Researcher: The target is a putative pre-16S rRNA nuclease from unclassified Candidatus Peregrinibacteria.

Target sequence: MSKILALDYGASRIGVAVSDLRQTVAFPREPLLNNSVWEKDLDQIIQTEQITKIILGNPLNQQGKPSEQSQIVKTLRDKLERELGVTVELIDERYTTVQARRNFNLAKIPTRRQKGLIDSAAAQIMLQMYLDRNN

Starting binder: EKYSIPKTFIYTLTIIDGDKEYDFFILIIKKTIEGKKYLFINILIFIKEIKDPKKSPSLLLSIVIMIDEDGNIHIASQLLDDKGKILYEKGFQ

This is the structural model for those sequences.
Amino acid sequence: MSKILALDYGASRIGVAVSDLRQTVAFPREPLLNNSVWEKDLDQIIQTEQITKIILGNPLNQQGKPSEQSQIVKTLRDKLERELGVTVELIDERYTTVQARRNFNLAKIPTRRQKGLIDSAAAQIMLQMYLDRNN
Amino acid sequence: EKYSIPKTFIYTLTIIDGDKEYDFFILIIKKTIEGKKYLFINILIFIKEIKDPKKSPSLLLSIVIMIDEDGNIHIASQLLDDKGKILYEKGFQ
């Protein structure tokens, strides 16, 4: 089998998670910065981990209607499929949204990297639910 | 069907050994989805070459601990090289 990657796309940070080869476990990864080269960095991950499918969170509001971010995500899905040659499936984020909390032991403001890893844990949950539904 | 807001906890520890810096991240996520409770405990260890500050840290080891609704504990792990290639992995046990 091949691996599945999940993206939690945000304006500044992009959470990343990947499955194992048997598609049973979601592992969080180093997040990406939403900068001018993030798609090239993603393509590197795709090649290194032999990813054939990306799931991409679709941020709907609580009534199941598209948000402003949802339009950005739909455009992104089409671009990634075209340019990276992988299948991209949108997943409803209403059930996977993770709100960061300040429950850090040291009572410190999280760094940008720590915030990105929390975003990757959100991508992990979304991917794990997808894997559980499709096994 | 009630949603609960997930609770996320992150703890970090840095250990320096010779020319290597090891960053430990413990990420704990709780989520209730369609009445089922999921608990994930992630242990991520990143390694960085101290003498090359331009090189980004690389993920060395990832451990996922999932506690399902029934309280069963499932552990999986991946060991990676500095280019992100899997050197060893073990799925849920």
């Amino acid at each position: 089998m091949s691996k599945i990657l999940a993206l939690d796309y945000g304006a500044s940070r992009i959470g990343v998670a990947v499955s194992d080869l048997r598609q049973t476990v979601a592992f969080p990864r180093e997040p990406l910065l939403n900068n001018s080269v993030w798609e090239k960095d993603l393509d590197q991950i795709i090649q290194t981990e032999q990813i054939t499918k990306i799931i991409l969170g679709n941020p709907l509001n609580q009534q199941g209607k598209p948000s402003e971010q949802s339009q950005i995500v739909k455009t992104l899905r089409d671009k990634l499929e075209r340019e990276l040659g992988v299948t991209v499936e949108l997943i409803d984020e209403r059930y996977t949204t993770v709100q960061a909390r300040r429950n850090f032991n040291l009572a410190k403001i999280p760094t940008r990297r720590q915030k990105g890893l929390i975003d990757s844990a959100a991508a992990q949950i979304m991917l794990q639910m997808y894997l559980d539904r499709n096994n | 069907e009630k949603y609960s807001i997930p609770k996320t906890f992150i703890y970090t520890l840095t250990i320096i050994d010779g020319d290597k810096e090891y960053d430990f991240f413990i990420l704990i996520i709780k989520k209730t989805i369609e009445g089922k409770k999921y608990l994930f405990i992630n242990i991520l260890i990143f390694i960085k070459e101290i003498k090359d500050p331009k090189k980004s840290p690389s993920l060395l080891l990832s451990i996922v601990i999932m506690i399902d609704e029934d309280g069963n504990i499932h552990i999986a792990s991946q060991l990676l090289d500095d280019k992100g290639k899997i050197l060893y992995e073990k799925g849920f046990q």

Modeller: Every structure and outcome here is a computed prediction, not a laboratory measurement.

Researcher: How do I to L at position 10 and D to N at position 23 affect the binder's strength?

Modeller: Predicted binding increases, and this mutant becomes the working design. L10 rests against target Q114, as I10 does. N23 trades a salt bridge with target R113 for a hydrogen bond, so that charge pair seems dispensable.

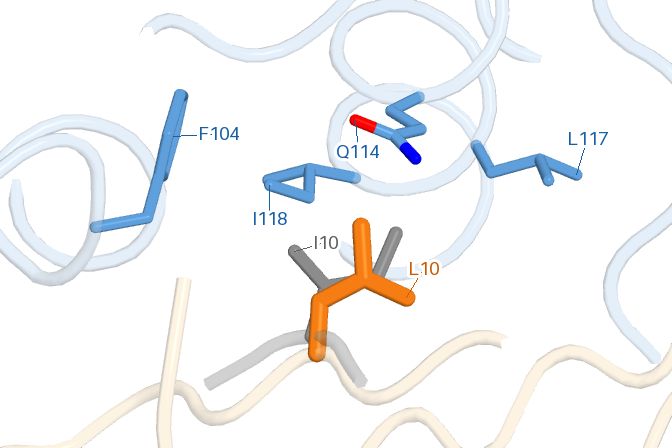
I to L at position 10 near target Q114 and I118, with the old side chain gray, the new orange and target residues blue. Throughout, dashed lines are the polar contacts of just the one model drawn; some don't hold up in repeat predictions, and the text doesn't count them.

Researcher: With L to I at position 10 and K to S at position 54, should we expect improvement?

Modeller: No, expect a decline. I10 keeps target Q114 and adds I118, which binder L27 loses. Loop position 54 has no stable contact either way, so the cause is unclear.

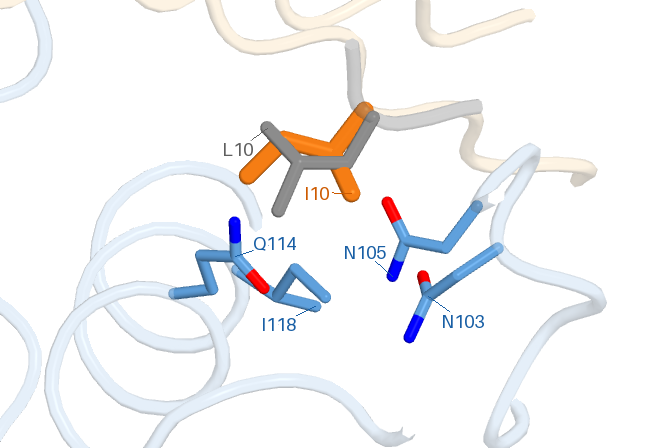
L to I at position 10, near target Q114 and I118.

Researcher: What happens with E to Q at position 1 and L to E at position 27?

Modeller: Binding likely drops sharply, and no reliable pose emerges. Binder E1 has no lasting contact, but L27 lies against target I118 and A121. Burying a charge on that hydrophobic patch is plausibly costly.

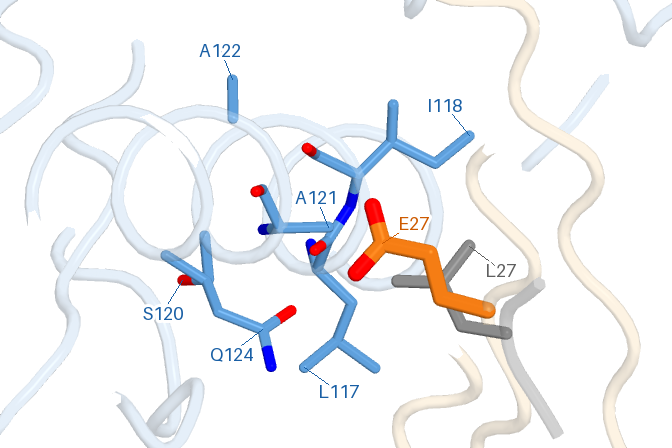
L to E at position 27, overlaid on the earlier pose near target I118 and A121.

Researcher: Do F to E at position 25 and K to R at position 31 leave binding intact?

Modeller: No, they severely impair predicted binding, leaving the placement uncertain. Binder F25 covers target R113 and L117, while K31 meets T96 and I125. Glutamate could pair with arginine but probably cannot replace the ring's nonpolar surface.

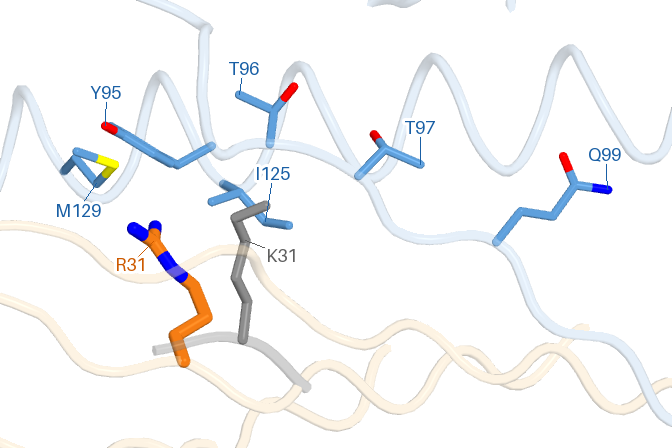
K to R at position 31, near target T96 and I125.

Researcher: What is the impact of K to R at position 83 and E to P at position 89?

Modeller: Predicted binding decreases greatly, without a dependable pose. Binder K83 only grazes target T48. E89, though near the like-charged target D20, forms a salt bridge with K3 and a hydrogen bond to L21's backbone. Proline cannot supply those side-chain bonds and may distort the strand.

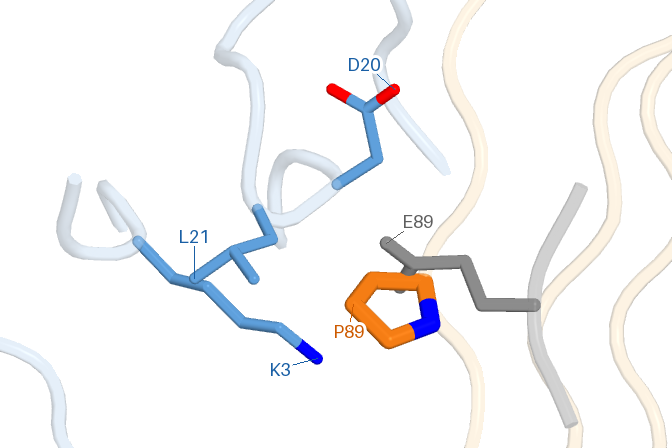
E to P at position 89, overlaid on the earlier pose near target K3, D20 and L21.

Researcher: Should I to W at position 29 and G to T at position 84 improve things?

Modeller: No, expect a steep decline and no settled pose. Binder I29 fits against target A121 and I125, where tryptophan may be too large. Replacing G84, which skims target T48 and E49, could also strain its loop.

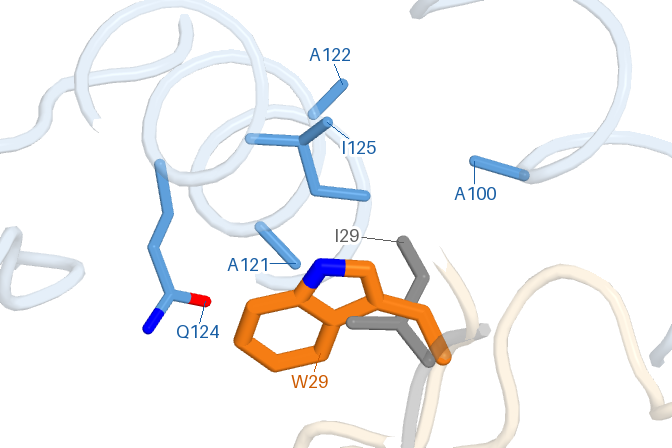
I to W at position 29, overlaid on the earlier pose near target A121 and I125.

Researcher: What happens with L to I at position 10 and K to A at position 31?

Modeller: Binding likely goes up, and both mutations enter the working design. I10 still meets target Q114, while A31 gives up T96 but keeps I125, which binder I33 now also reaches. Removing a long, charged side chain beside I125 may help, though neither mutation is tested alone.

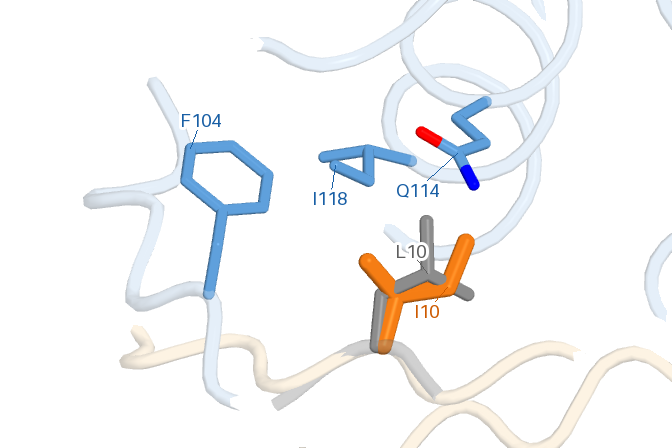
L to I at position 10, near target F104, Q114 and I118.

Researcher: Does binding survive E to N at position 34 and Q to E at position 78?

Modeller: Yes, it is essentially untouched in the prediction, so the working design stands. N34 still touches target R133 but loses the salt bridge. E78 stays on target F27 and gains bridges to K3 and R29, yet sits near the negative E49. These effects may cancel.

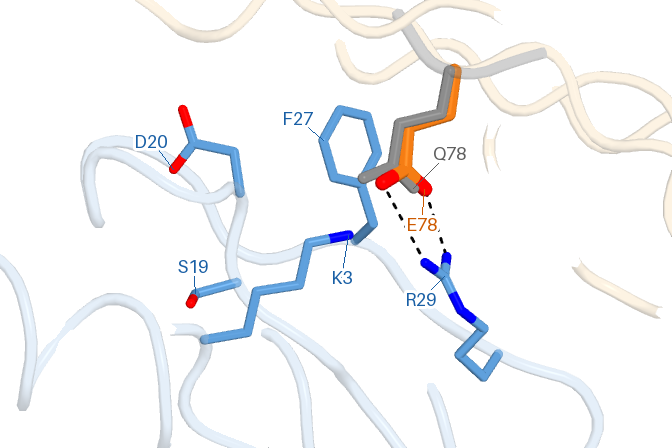
Q to E at position 78, near target K3, F27 and R29.

Researcher: What is the effect of K to E at position 7 and A to T at position 31?

Modeller: Predicted binding is unaffected, and neither is kept. Position 7 only brushes target N103 with either charge. T31 touches target I125 more lightly than alanine, apparently at little cost.

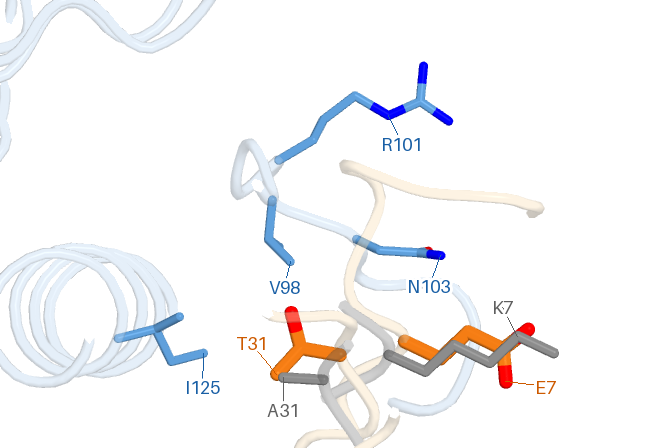
K to E at position 7 and A to T at position 31, near target N103 and I125.

Researcher: Would F to D at position 9 and Q to T at position 78 improve the binder?

Modeller: No, expect a major decline, with no trustworthy pose. Threonine may be too short to reproduce binder Q78's contact with target F27 and hydrogen bond to R29. Binder F9 has no consistent target contact but could support the fold.

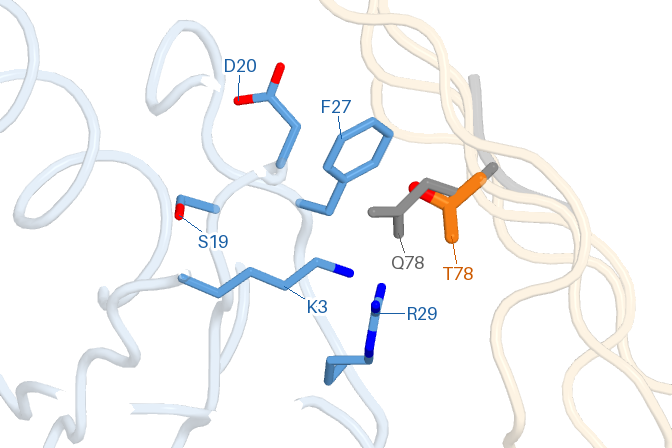
Q to T at position 78, overlaid on the earlier pose near target F27 and R29.

Researcher: What about F to S at position 9 and E to V at position 34?

Modeller: Binding likely falls a long way. V34 loses the salt bridge to target R133, and the binder shifts, pulling its first strand off target Q114 and I118. Position 9 remains unengaged, yet both mutants with a polar residue there fare badly, hinting at a structural role.

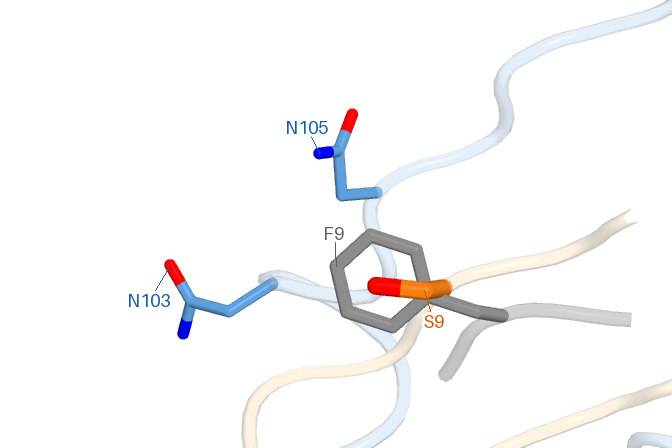
F to S at position 9, near target N103 and N105.

Researcher: Do F to L at position 40 and L to I at position 59 preserve binding?

Modeller: Yes, predicted binding is about the same, and the working design stays. L40 keeps target I125 and swaps Q128 for Q124, while I59 settles against R29. Losses at target L117 and A121 may offset that gain.

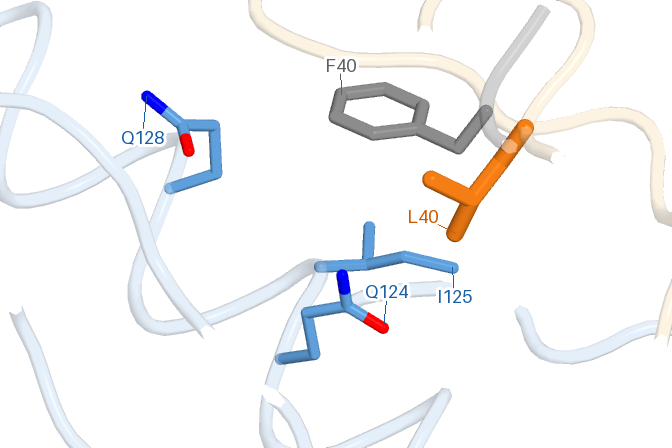
F to L at position 40, near target Q124, I125 and Q128.

Researcher: How do L to V at position 44 and F to M at position 92 affect binding?

Modeller: Predicted binding decreases. The pose shifts, and the shorter V44 meets target L117 instead of P28. M92 loses phenylalanine's contacts with target T24 and V25, including a backbone hydrogen bond, which may loosen that edge.

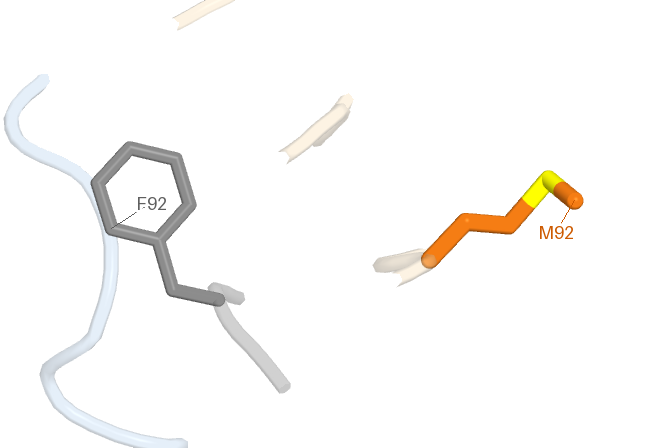
F to M at position 92, with the old binder overlaid on the new pose.

Researcher: Should we expect gains from T to A at position 8 and S to W at position 62?

Modeller: No, expect a heavy decline and an unresolved pose. Binder T8 leans on target I118, which alanine may not reach. S62 lies just beside target F27 and P28, probably leaving too little room for tryptophan.

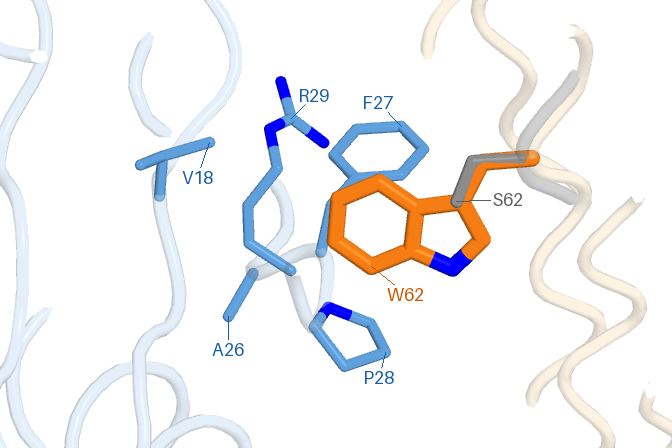
S to W at position 62, overlaid on the earlier pose near target F27 and P28.

Researcher: What happens with Y to H at position 3 and T to I at position 32?

Modeller: Binding likely goes up, making this the working design. H3 keeps target M129 but releases T96. The pose shifts: the first strand leaves target Q114 and I118, while binder I5, P6 and E34 gain Q99, I125 and D132 respectively. Position 32 stays unengaged, but isoleucine may stabilize its strand.

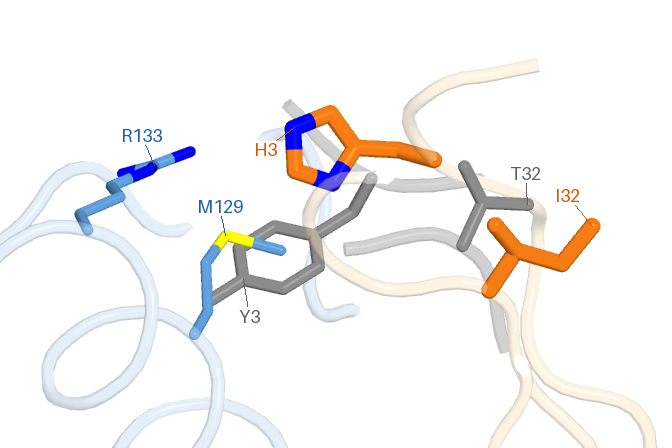
Y to H at position 3 and T to I at position 32, near target M129 and R133, with the old binder overlaid on the new pose.

Researcher: Is binding intact after T to W at position 8 and T to F at position 12?

Modeller: No, predicted binding is badly impaired, with no convincing pose. Binder T8 now sits against target A100, where tryptophan may clash. T12 has no persistent contact to explain the loss.

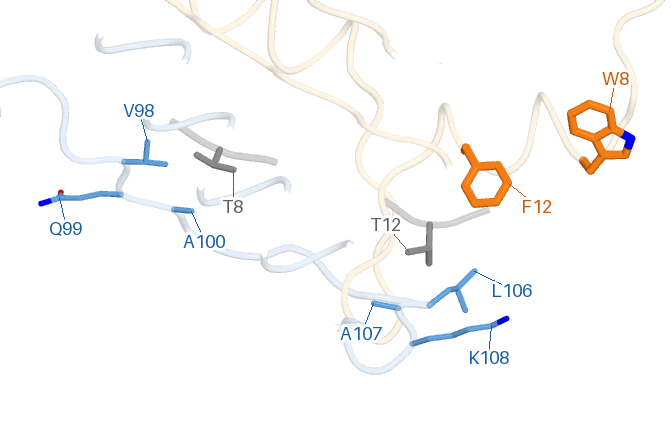
T to W at position 8 and T to F at position 12, overlaid on the earlier pose near target A100 and L106.

Researcher: What is the impact of K to P at position 36 and L to Q at position 60?

Modeller: Predicted binding decreases substantially. P36 forfeits a salt bridge with target D132. Q60 replaces leucine's nonpolar contact with target P28 and L117 with a hydrogen bond to P28's backbone, probably a poor exchange.

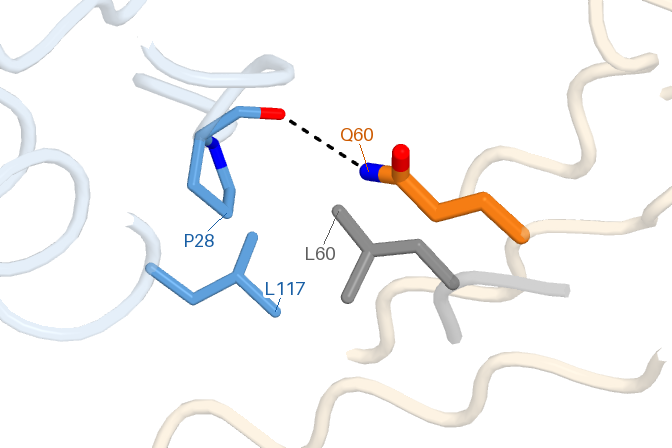
L to Q at position 60, near target P28 and L117.

Researcher: Would Y to T at position 38 and F to L at position 40 help?

Modeller: No, expect a large decline. T38 loses tyrosine's hydrogen bonds to target Q128 and D132, and L40 keeps Q128 but drops Q124 and I125. Leucine is tolerated in an earlier mutant, so suspicion falls on position 38, though the pose has since changed.

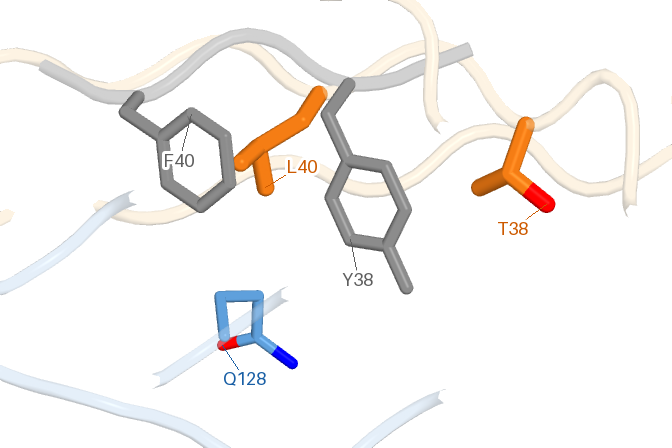
Y to T at position 38 and F to L at position 40, near target Q128, with the old binder overlaid on the new pose.

Researcher: What happens with P to L at position 6 and F to Y at position 40?

Modeller: Binding likely goes far down, and the pose moves. L6 abandons target I125 and merely grazes T97, while Y40 keeps I125 and Q128 but loses Q124. Either the lost proline rigidity or the added hydroxyl could be responsible.

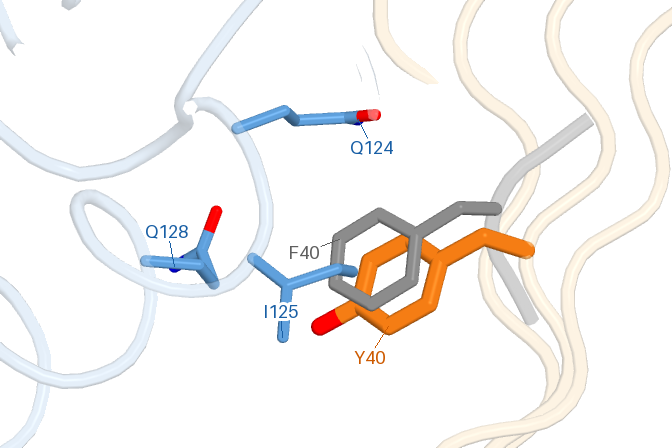
F to Y at position 40, near target Q124, I125 and Q128.

Researcher: Which design is best overall?

Modeller: The working design, with Y to H at position 3, D to N at position 23, K to A at position 31 and T to I at position 32. Its interface is confidently modelled, and its predicted binding far exceeds the starting binder's.

Final sequence: EKHSIPKTFIYTLTIIDGDKEYNFFILIIKAIIEGKKYLFINILIFIKEIKDPKKSPSLLLSIVIMIDEDGNIHIASQLLDDKGKILYEKGFQ

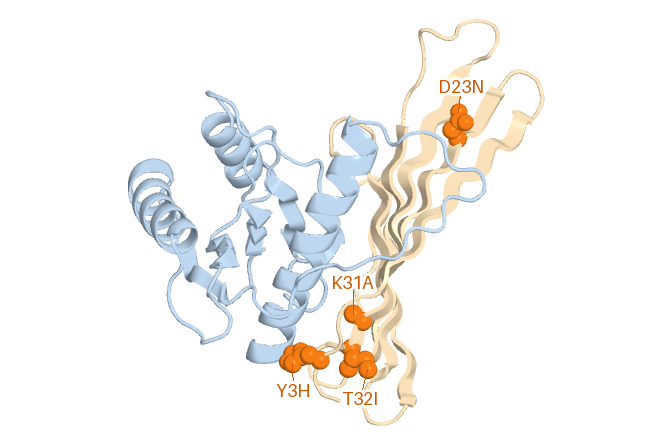
The final complex, with the target pale blue, the binder pale orange and side chains differing from the start as orange spheres.

Researcher: What does this target want from a binder?

Modeller: The predictions favor a hydrophobic strand surface against the target's helical L117, I118 and I125, supplied by binder F25, L27, I29 and F40, with a small residue at position 31. Binder L60, V64 and F92 extend that cover over target P28, F27 and V25.

Around it, they favor long polar side chains: binder Y38 bonding to target Q128 and D132, K36 pairing with D132, and glutamine or glutamate at position 78 reaching R29.

Because the mutations come in pairs, individual blame is tentative. Still, the predictions argue against charged or polar residues at binder positions 9, 25, 27 and 60, tryptophan at 8, 29 and 62, and proline at 36 and 89.